The target is a SUKH-4 family immunity protein from Streptomyces sp. ISL-12.

Target sequence: MRRAGLGSDEVELLSERGLPEDVHRMFVRNADRELELAESPATGPLVFLGDFEDGVNSYYLSKTDGSVWMKKGYADEQSSFIRVNTSLNSLQRILYIWELFVCSGVHEEDDLYDSLVERTVAAAEDADPEVFEDEEGWWPRVFEEVELGVLAPE

Starting minibinder: SLFELFKFLLEILIALIEKLKESDDDDDDDVEDIEEEIFEVFDTAIEVLELYLDYVEENYNEQ

Backbone model:
């Protein structure tokens, strides 16, 4: 098998860590692209993890240091990757924190919405503080859309 | 298991949010009490989730 370029241990890691199949548009697995490889001079070799929302943007795992990157679908391939998380573990934590928030049933019209969003963001930041340092980073911008109700639970 | 505890806390959270939506705003003390329970359950669910994910990580590394 040469599709992914990964050893059997790396395939088991991705399967065994239990990345969710679909986390309410935040992360969606894509079986057709499972373990698909990408590469960029800025990031080095990457392996596909899943899609954000409709798949215009996609999550990748760095084979070099285990960090997680977003490929932005409309940008140049050389300039289209931004860091999402320092590790797969911290991505997994943020995805399940998001699942808790969405499954709670809170609506953007509820008085509690802003308070629960604040707690969700605080927990996500605790999971990977480094990637929240830049307000122009991936998660800070995603959670800004959540705060504004643009990316809210249905 | 930790994941079952997490799911149980989520069910409590859902029930509390429904209870809050059914409350009249003519008793602010009851509303504040329900809101405090919601925050406590939410924070506890986060803690349980973090323990579960630590367990998952440890078991994977021990394979």

All structures and binding outcomes here are computed predictions, untested by experiment.

Problem: The first step edits the binder with L10->N + F42->P + A45->V. L10, in helix 1, touches target C103. In helix 2, F42 lies against target L100, L116 and R119, and A45 against L100. Is the variant predicted to improve on its parent, the best design so far?

Solution: No, it falls far back, with no reliable bound structure predicted. Proline probably disrupts helix 2 while removing a large hydrophobic contact, though the other edits may contribute.

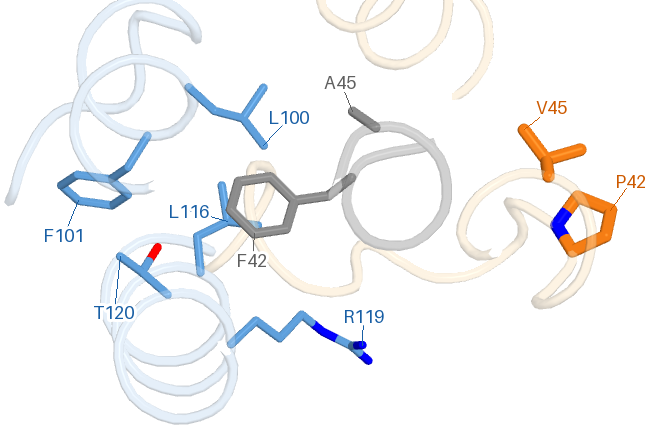
F42->P + A45->V on the parent's pose near target L100, L116 and R119, with old side chains gray, new ones orange and target residues blue. The close-ups each come from a single predicted structure, whose polar contacts are dashed; the description keeps to bonds found in a majority of the models.

Problem: Binder K21 hydrogen-bonds to the target's G105 backbone and pairs with D110, E35 touches target L112, and E50 grazes target R93. Is K21->G + E35->D + E50->R predicted to be affinity-enhancing, affinity-reducing or neutral?

Solution: Strongly affinity-reducing in the model, which cannot place the binder with confidence. Glycine cannot keep lysine's salt bridge, and both glycine and aspartate may weaken the helices.

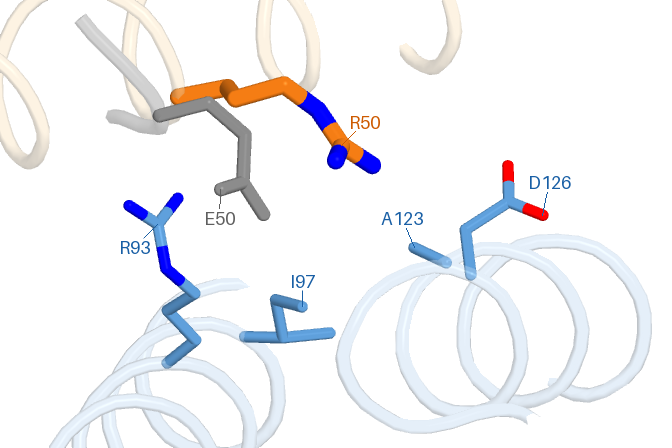
E50->R on the parent's pose, near target R93 and D126.

Problem: The binder's last residue, Q63, hydrogen-bonds to target E16. True or false: Q63->N weakens predicted binding?

Solution: False; predicted binding barely shifts, and the parent stays. The shorter asparagine makes no lasting contact, suggesting that this terminal bond matters little.

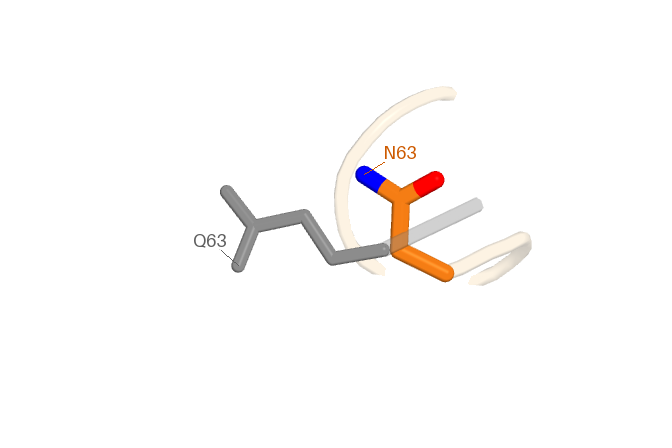
Q63->N, with the parent laid onto the new pose and no target residue near enough to draw.

Problem: In binder helix 2, F39 rests on target L112, S115, L116 and R119, and L49 on target Y96 and I97. How does F39->Y + L49->K stack up against the parent?

Solution: Far behind it in predicted binding. Y39 keeps those neighbors and adds a hydrogen bond to target S115, while K49 retains only target Y96. Placing a charge against a hydrophobic patch is a plausible cost, but neither edit is tested alone.

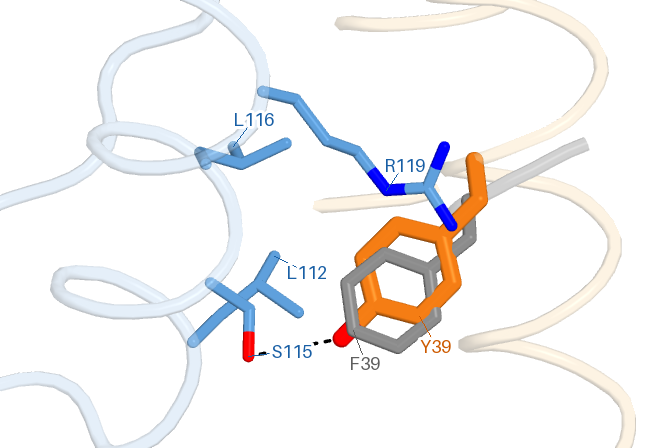
F39->Y beside target L112, S115, L116 and R119.

Problem: Binder L10 touches target C103, I14 touches target C103 and S104, and E57 skims target R17 and N89. Is L10->W + I14->Q + E57->Q a predicted improvement?

Solution: No, a predicted step backward. W10 spreads over target E99, L100 and C103, Q14 bonds to the C103 backbone, and Q57 meets target N89. However, binder F6 loses target L100 and binder Y60 loses target L13, so the bulky tryptophan may displace useful packing.

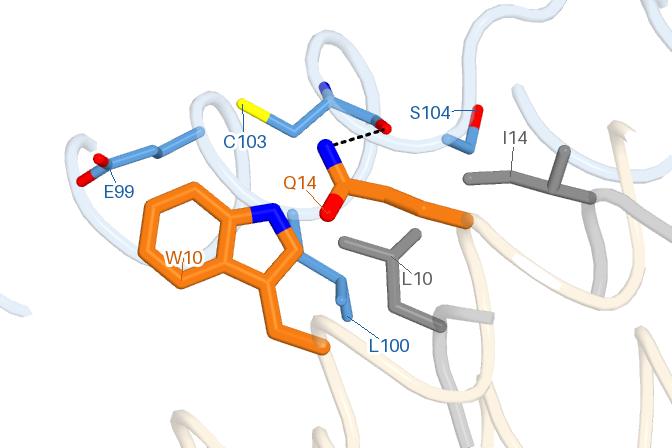
L10->W + I14->Q near target E99, L100, C103 and S104.

Problem: Binder F39 covers target L112, S115, L116 and R119, while E50 brushes target R93. How would you classify F39->E + E50->K: affinity-enhancing, affinity-reducing or neutral?

Solution: Affinity-enhancing by prediction, and both edits carry forward. E39 still touches target L112 and R119 and hydrogen-bonds to S115. K50 forms a salt bridge with target D126, and binder F42 gains target F101. Each new charge lies near an opposite one, which probably helps.

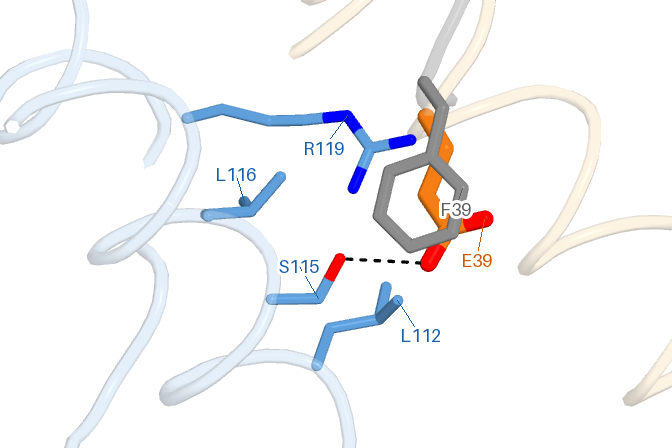
F39->E beside target L112, S115, L116 and R119.

Problem: Binder L49 sits against target Y96 and I97. True or false: L49->I makes a weaker binder?

Solution: False, it is predicted to bind more strongly and becomes the parent. I49 touches only target Y96, but contacts change along helix 1: binder F3 and F6 reach Y96, and L10 replaces F6 on target L100. Binder K21 loses its bond to target G105, and I46 loses target I97. Isoleucine branches closer to the backbone, which may seat the helices better overall.

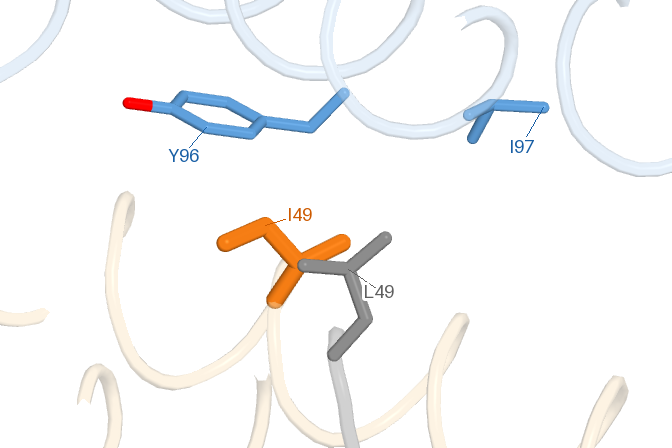
L49->I next to target Y96 and I97.

Problem: Binder I14 touches target C103. E39 contacts target L112, bonds to S115 and now forms a salt bridge with R119. How does I14->E + E39->S compare with the parent?

Solution: Behind it on predicted binding. E14 only grazes target C103, and S39 hardly reaches target R119. Serine seems too short to replace glutamate, and losing the hydrophobic I14 may also cost something.

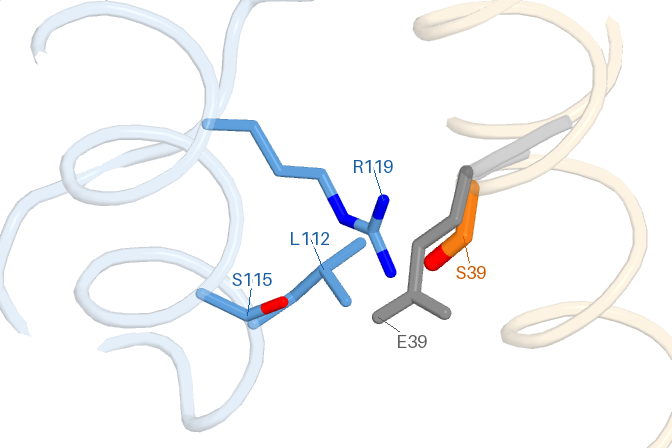
E39->S near target L112, S115 and R119.

Problem: Binder Y60, near the end of helix 2, leans on target L13 and L14. Is Y60->L expected to improve binding?

Solution: No, the two are predicted to be roughly equal, so Y60 stays. Leucine keeps only target L13, suggesting that the aromatic ring is dispensable here.

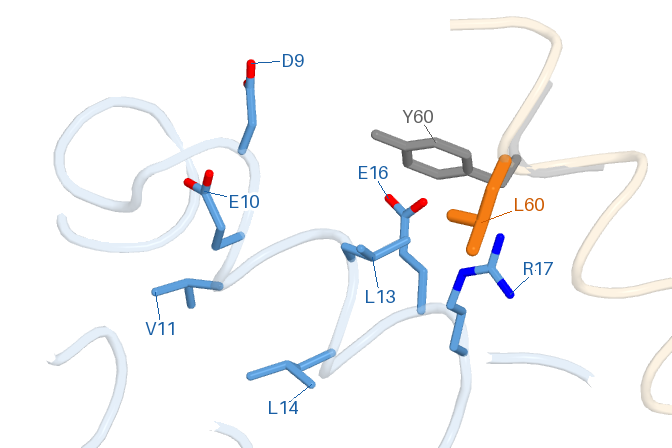
Y60->L near target E10, L13, L14 and R17.

Problem: Binder A45 touches target L100, and D54 hydrogen-bonds to target N89. Does A45->R + D54->I enhance predicted affinity, reduce it or leave it unchanged?

Solution: It sharply reduces predicted affinity, and no dependable complex emerges. A long, charged arginine probably fits poorly where alanine meets leucine, and isoleucine cannot make aspartate's side-chain hydrogen bond.

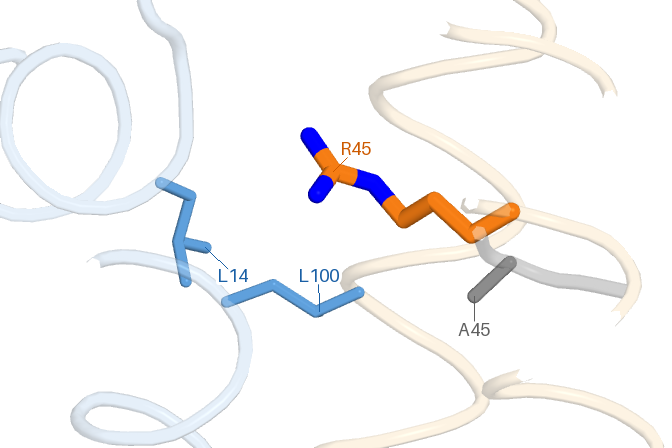
A45->R with target L14 and L100.

Problem: In binder helix 1, F3 touches target Y96, K7 has no stable partner, and I17 touches target S104. True or false: F3->R + K7->Y + I17->F weakens binding?

Solution: False, modelled binding strengthens, and all three edits enter the parent. R3 pairs with target E21 and hydrogen-bonds to Y96 and the L19 backbone. Y7 lies against target E21, Y96 and E99, bonding to E99 and the E21 backbone. F17 spans target S104, G105, V106, L112 and L116. Binder K50 and D54 also regain salt bridges to target D126 and R93. Helix 1 appears better anchored at both ends, though no single edit can take the credit.

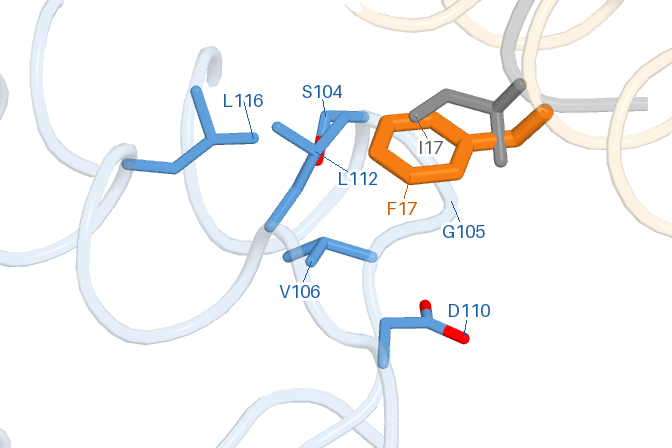
I17->F among target S104, G105, V106, L112 and L116.

Problem: Binder F17 occupies that patch around target V106 and L116, while E39 engages target L112, S115 and R119. Where does F17->R + E39->N stand against the parent?

Solution: Behind it, by prediction. R17 bonds to the target's S104 and G105 backbones and pairs with D110, but gives up the ring's packing. N39 keeps the bond to target S115 without the R119 salt bridge, and binder R3 and Y7 lose hydrogen bonds. The new polar contacts apparently cannot repay these losses.

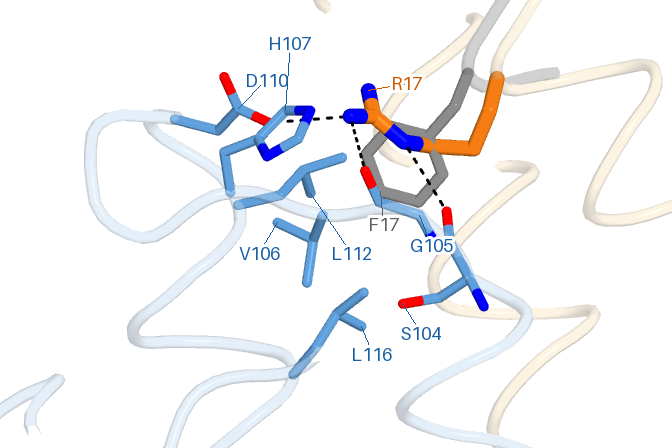
F17->R near target S104, G105, D110 and L112.

Problem: Binder L10 contacts target E99, L100 and C103, I14 skims target C103 and S104, and A45 meets target L100. Is L10->A + I14->V + A45->P predicted to be an improvement?

Solution: No, it is a large predicted setback, with no trustworthy binding mode. Proline lacks the backbone hydrogen that a helix needs and likely distorts helix 2, while trimming L10 may remove packing.

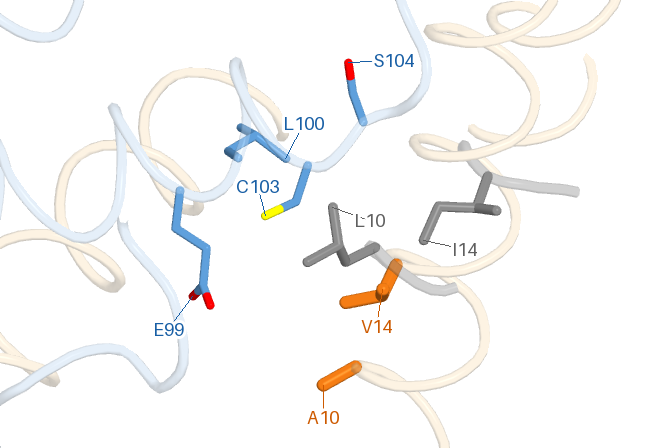
L10->A + I14->V on the parent's pose, near target E99, L100, C103 and S104.

Problem: Binder Y7 engages target E21, Y96 and E99, K50 pairs with target D126, and Y60 now bonds to target E10. Would you class Y7->N + K50->D + Y60->E as affinity-enhancing, affinity-reducing or neutral?

Solution: Affinity-reducing, as computed. D50 and E60 form salt bridges with target R93 and R17, respectively, but N7 holds no steady contact. Losing tyrosine's packing and hydrogen bonds, along with the bridge to target D126, probably outweighs the new pairs.

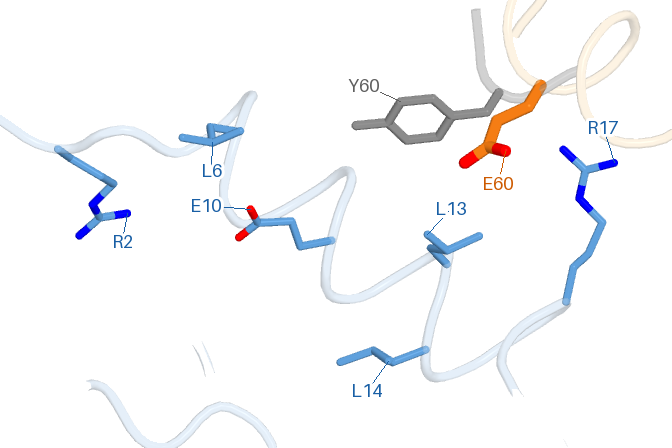
Y60->E near target E10, L13, L14 and R17.

Problem: Binder E35 touches target L112 near the like-charged D111, E39 engages target L112, S115 and R119, and N61 has no regular partner. True or false: E35->P + E39->R + N61->S makes a weaker binder?

Solution: True, it is predicted to be much weaker. Neither P35 nor S61 holds on to the target, and R39 puts a positive charge beside target R119. Repulsion and a proline in helix 2 are both plausible causes.

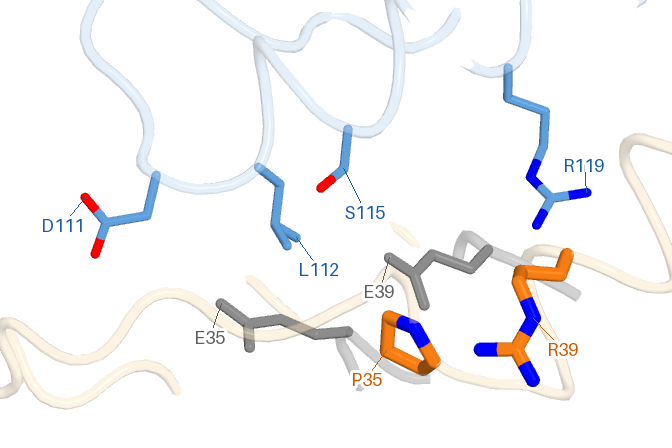
E35->P + E39->R near target D111, L112, S115 and R119.

Problem: Binder E35 lies on target L112 close to D111, and I46 touches target A123. How does E35->Y + I46->V measure up to the parent?

Solution: Roughly level in predicted binding, so neither edit is kept. Y35 retains target L112 without the charge conflict, and V46 touches target I97 and A123, but binder K50 loses its bridge to target D126. Gains and losses may cancel.

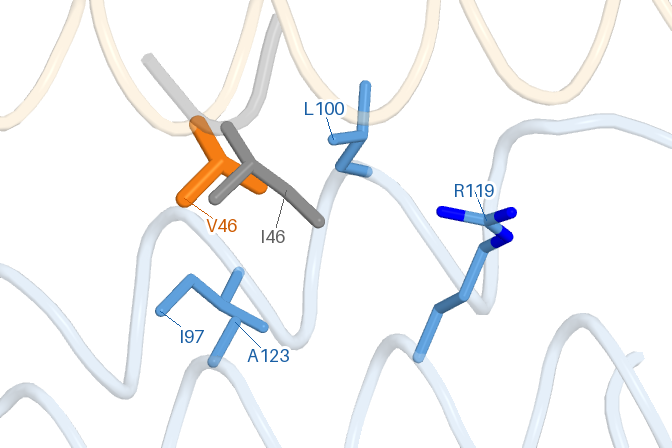
I46->V among target I97, L100, R119 and A123.

Problem: Binder R3 bonds to target L19, E21 and Y96, E39 engages target L112, S115 and R119, and A45 touches target L100. Is R3->H + E39->Y + A45->L expected to beat the parent?

Solution: No, predicted binding is far worse. H3 loses steady contact, Y39 packs and bonds to target S115 but cannot form a salt bridge, and L45 still meets target L100. Binder F6 loses target Y96 and L100, so helix 1 may be loosened by losing R3 or crowded by the larger L45.

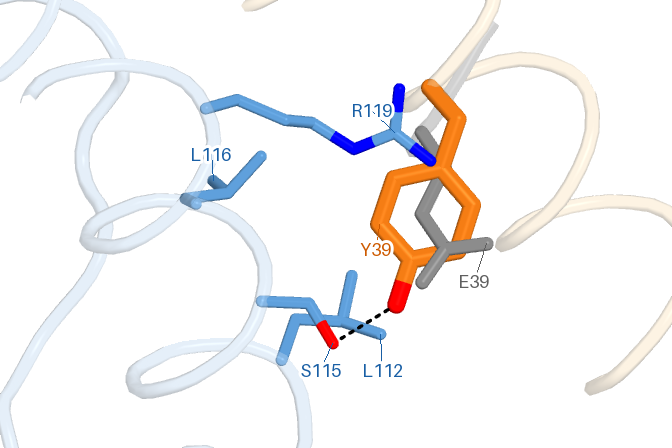
E39->Y beside target L112, S115, L116 and R119.

The best design overall carries F3->R + K7->Y + I17->F + F39->E + L49->I + E50->K. It is predicted to bind far better than the starting design, with a confidently modelled interface.

Final sequence: SLRELFYFLLEILIALFEKLKESDDDDDDDVEDIEEEIEEVFDTAIEVIKLYLDYVEENYNEQ

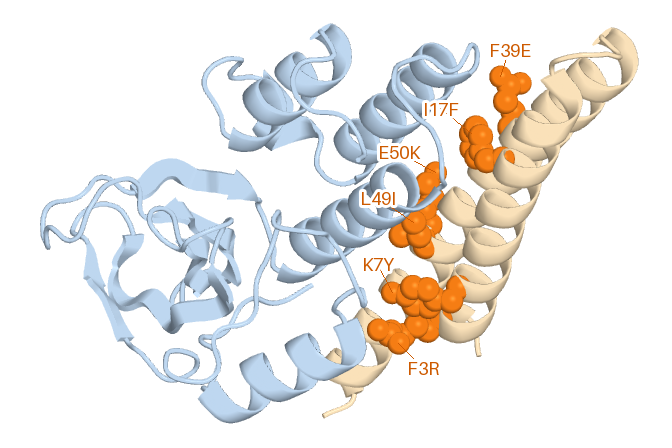
The whole final complex, with the target pale blue, the binder pale orange and side chains that differ from the start as orange spheres.

The predictions favor a hydrophobic center, with binder F6, L10, F42 and A45 gathered around target L100. Beside it, they favor an aromatic ring at binder position 17, reaching target V106, L112 and L116, and isoleucine at 49, against target Y96 and I97. Only L49->I is shown to help on its own; the other preferences are inferred from combined edits and their contacts.

Around that center, the models favor matched charges and hydrogen bonds: binder R3 with target E21, binder Y7 with target E99, binder E39 and D43 with target R119, binder K50 with target D126, and binder D54 with target R93. Binder positions 60 and 63 each tolerate the single edit tried there.

The designs predicted to fare worse suggest what to avoid in the binder: proline in helix 2, anything larger than alanine at 45, lysine at 49, a positive charge at 39, and giving up the rings at 7 and 17, even in exchange for new salt bridges.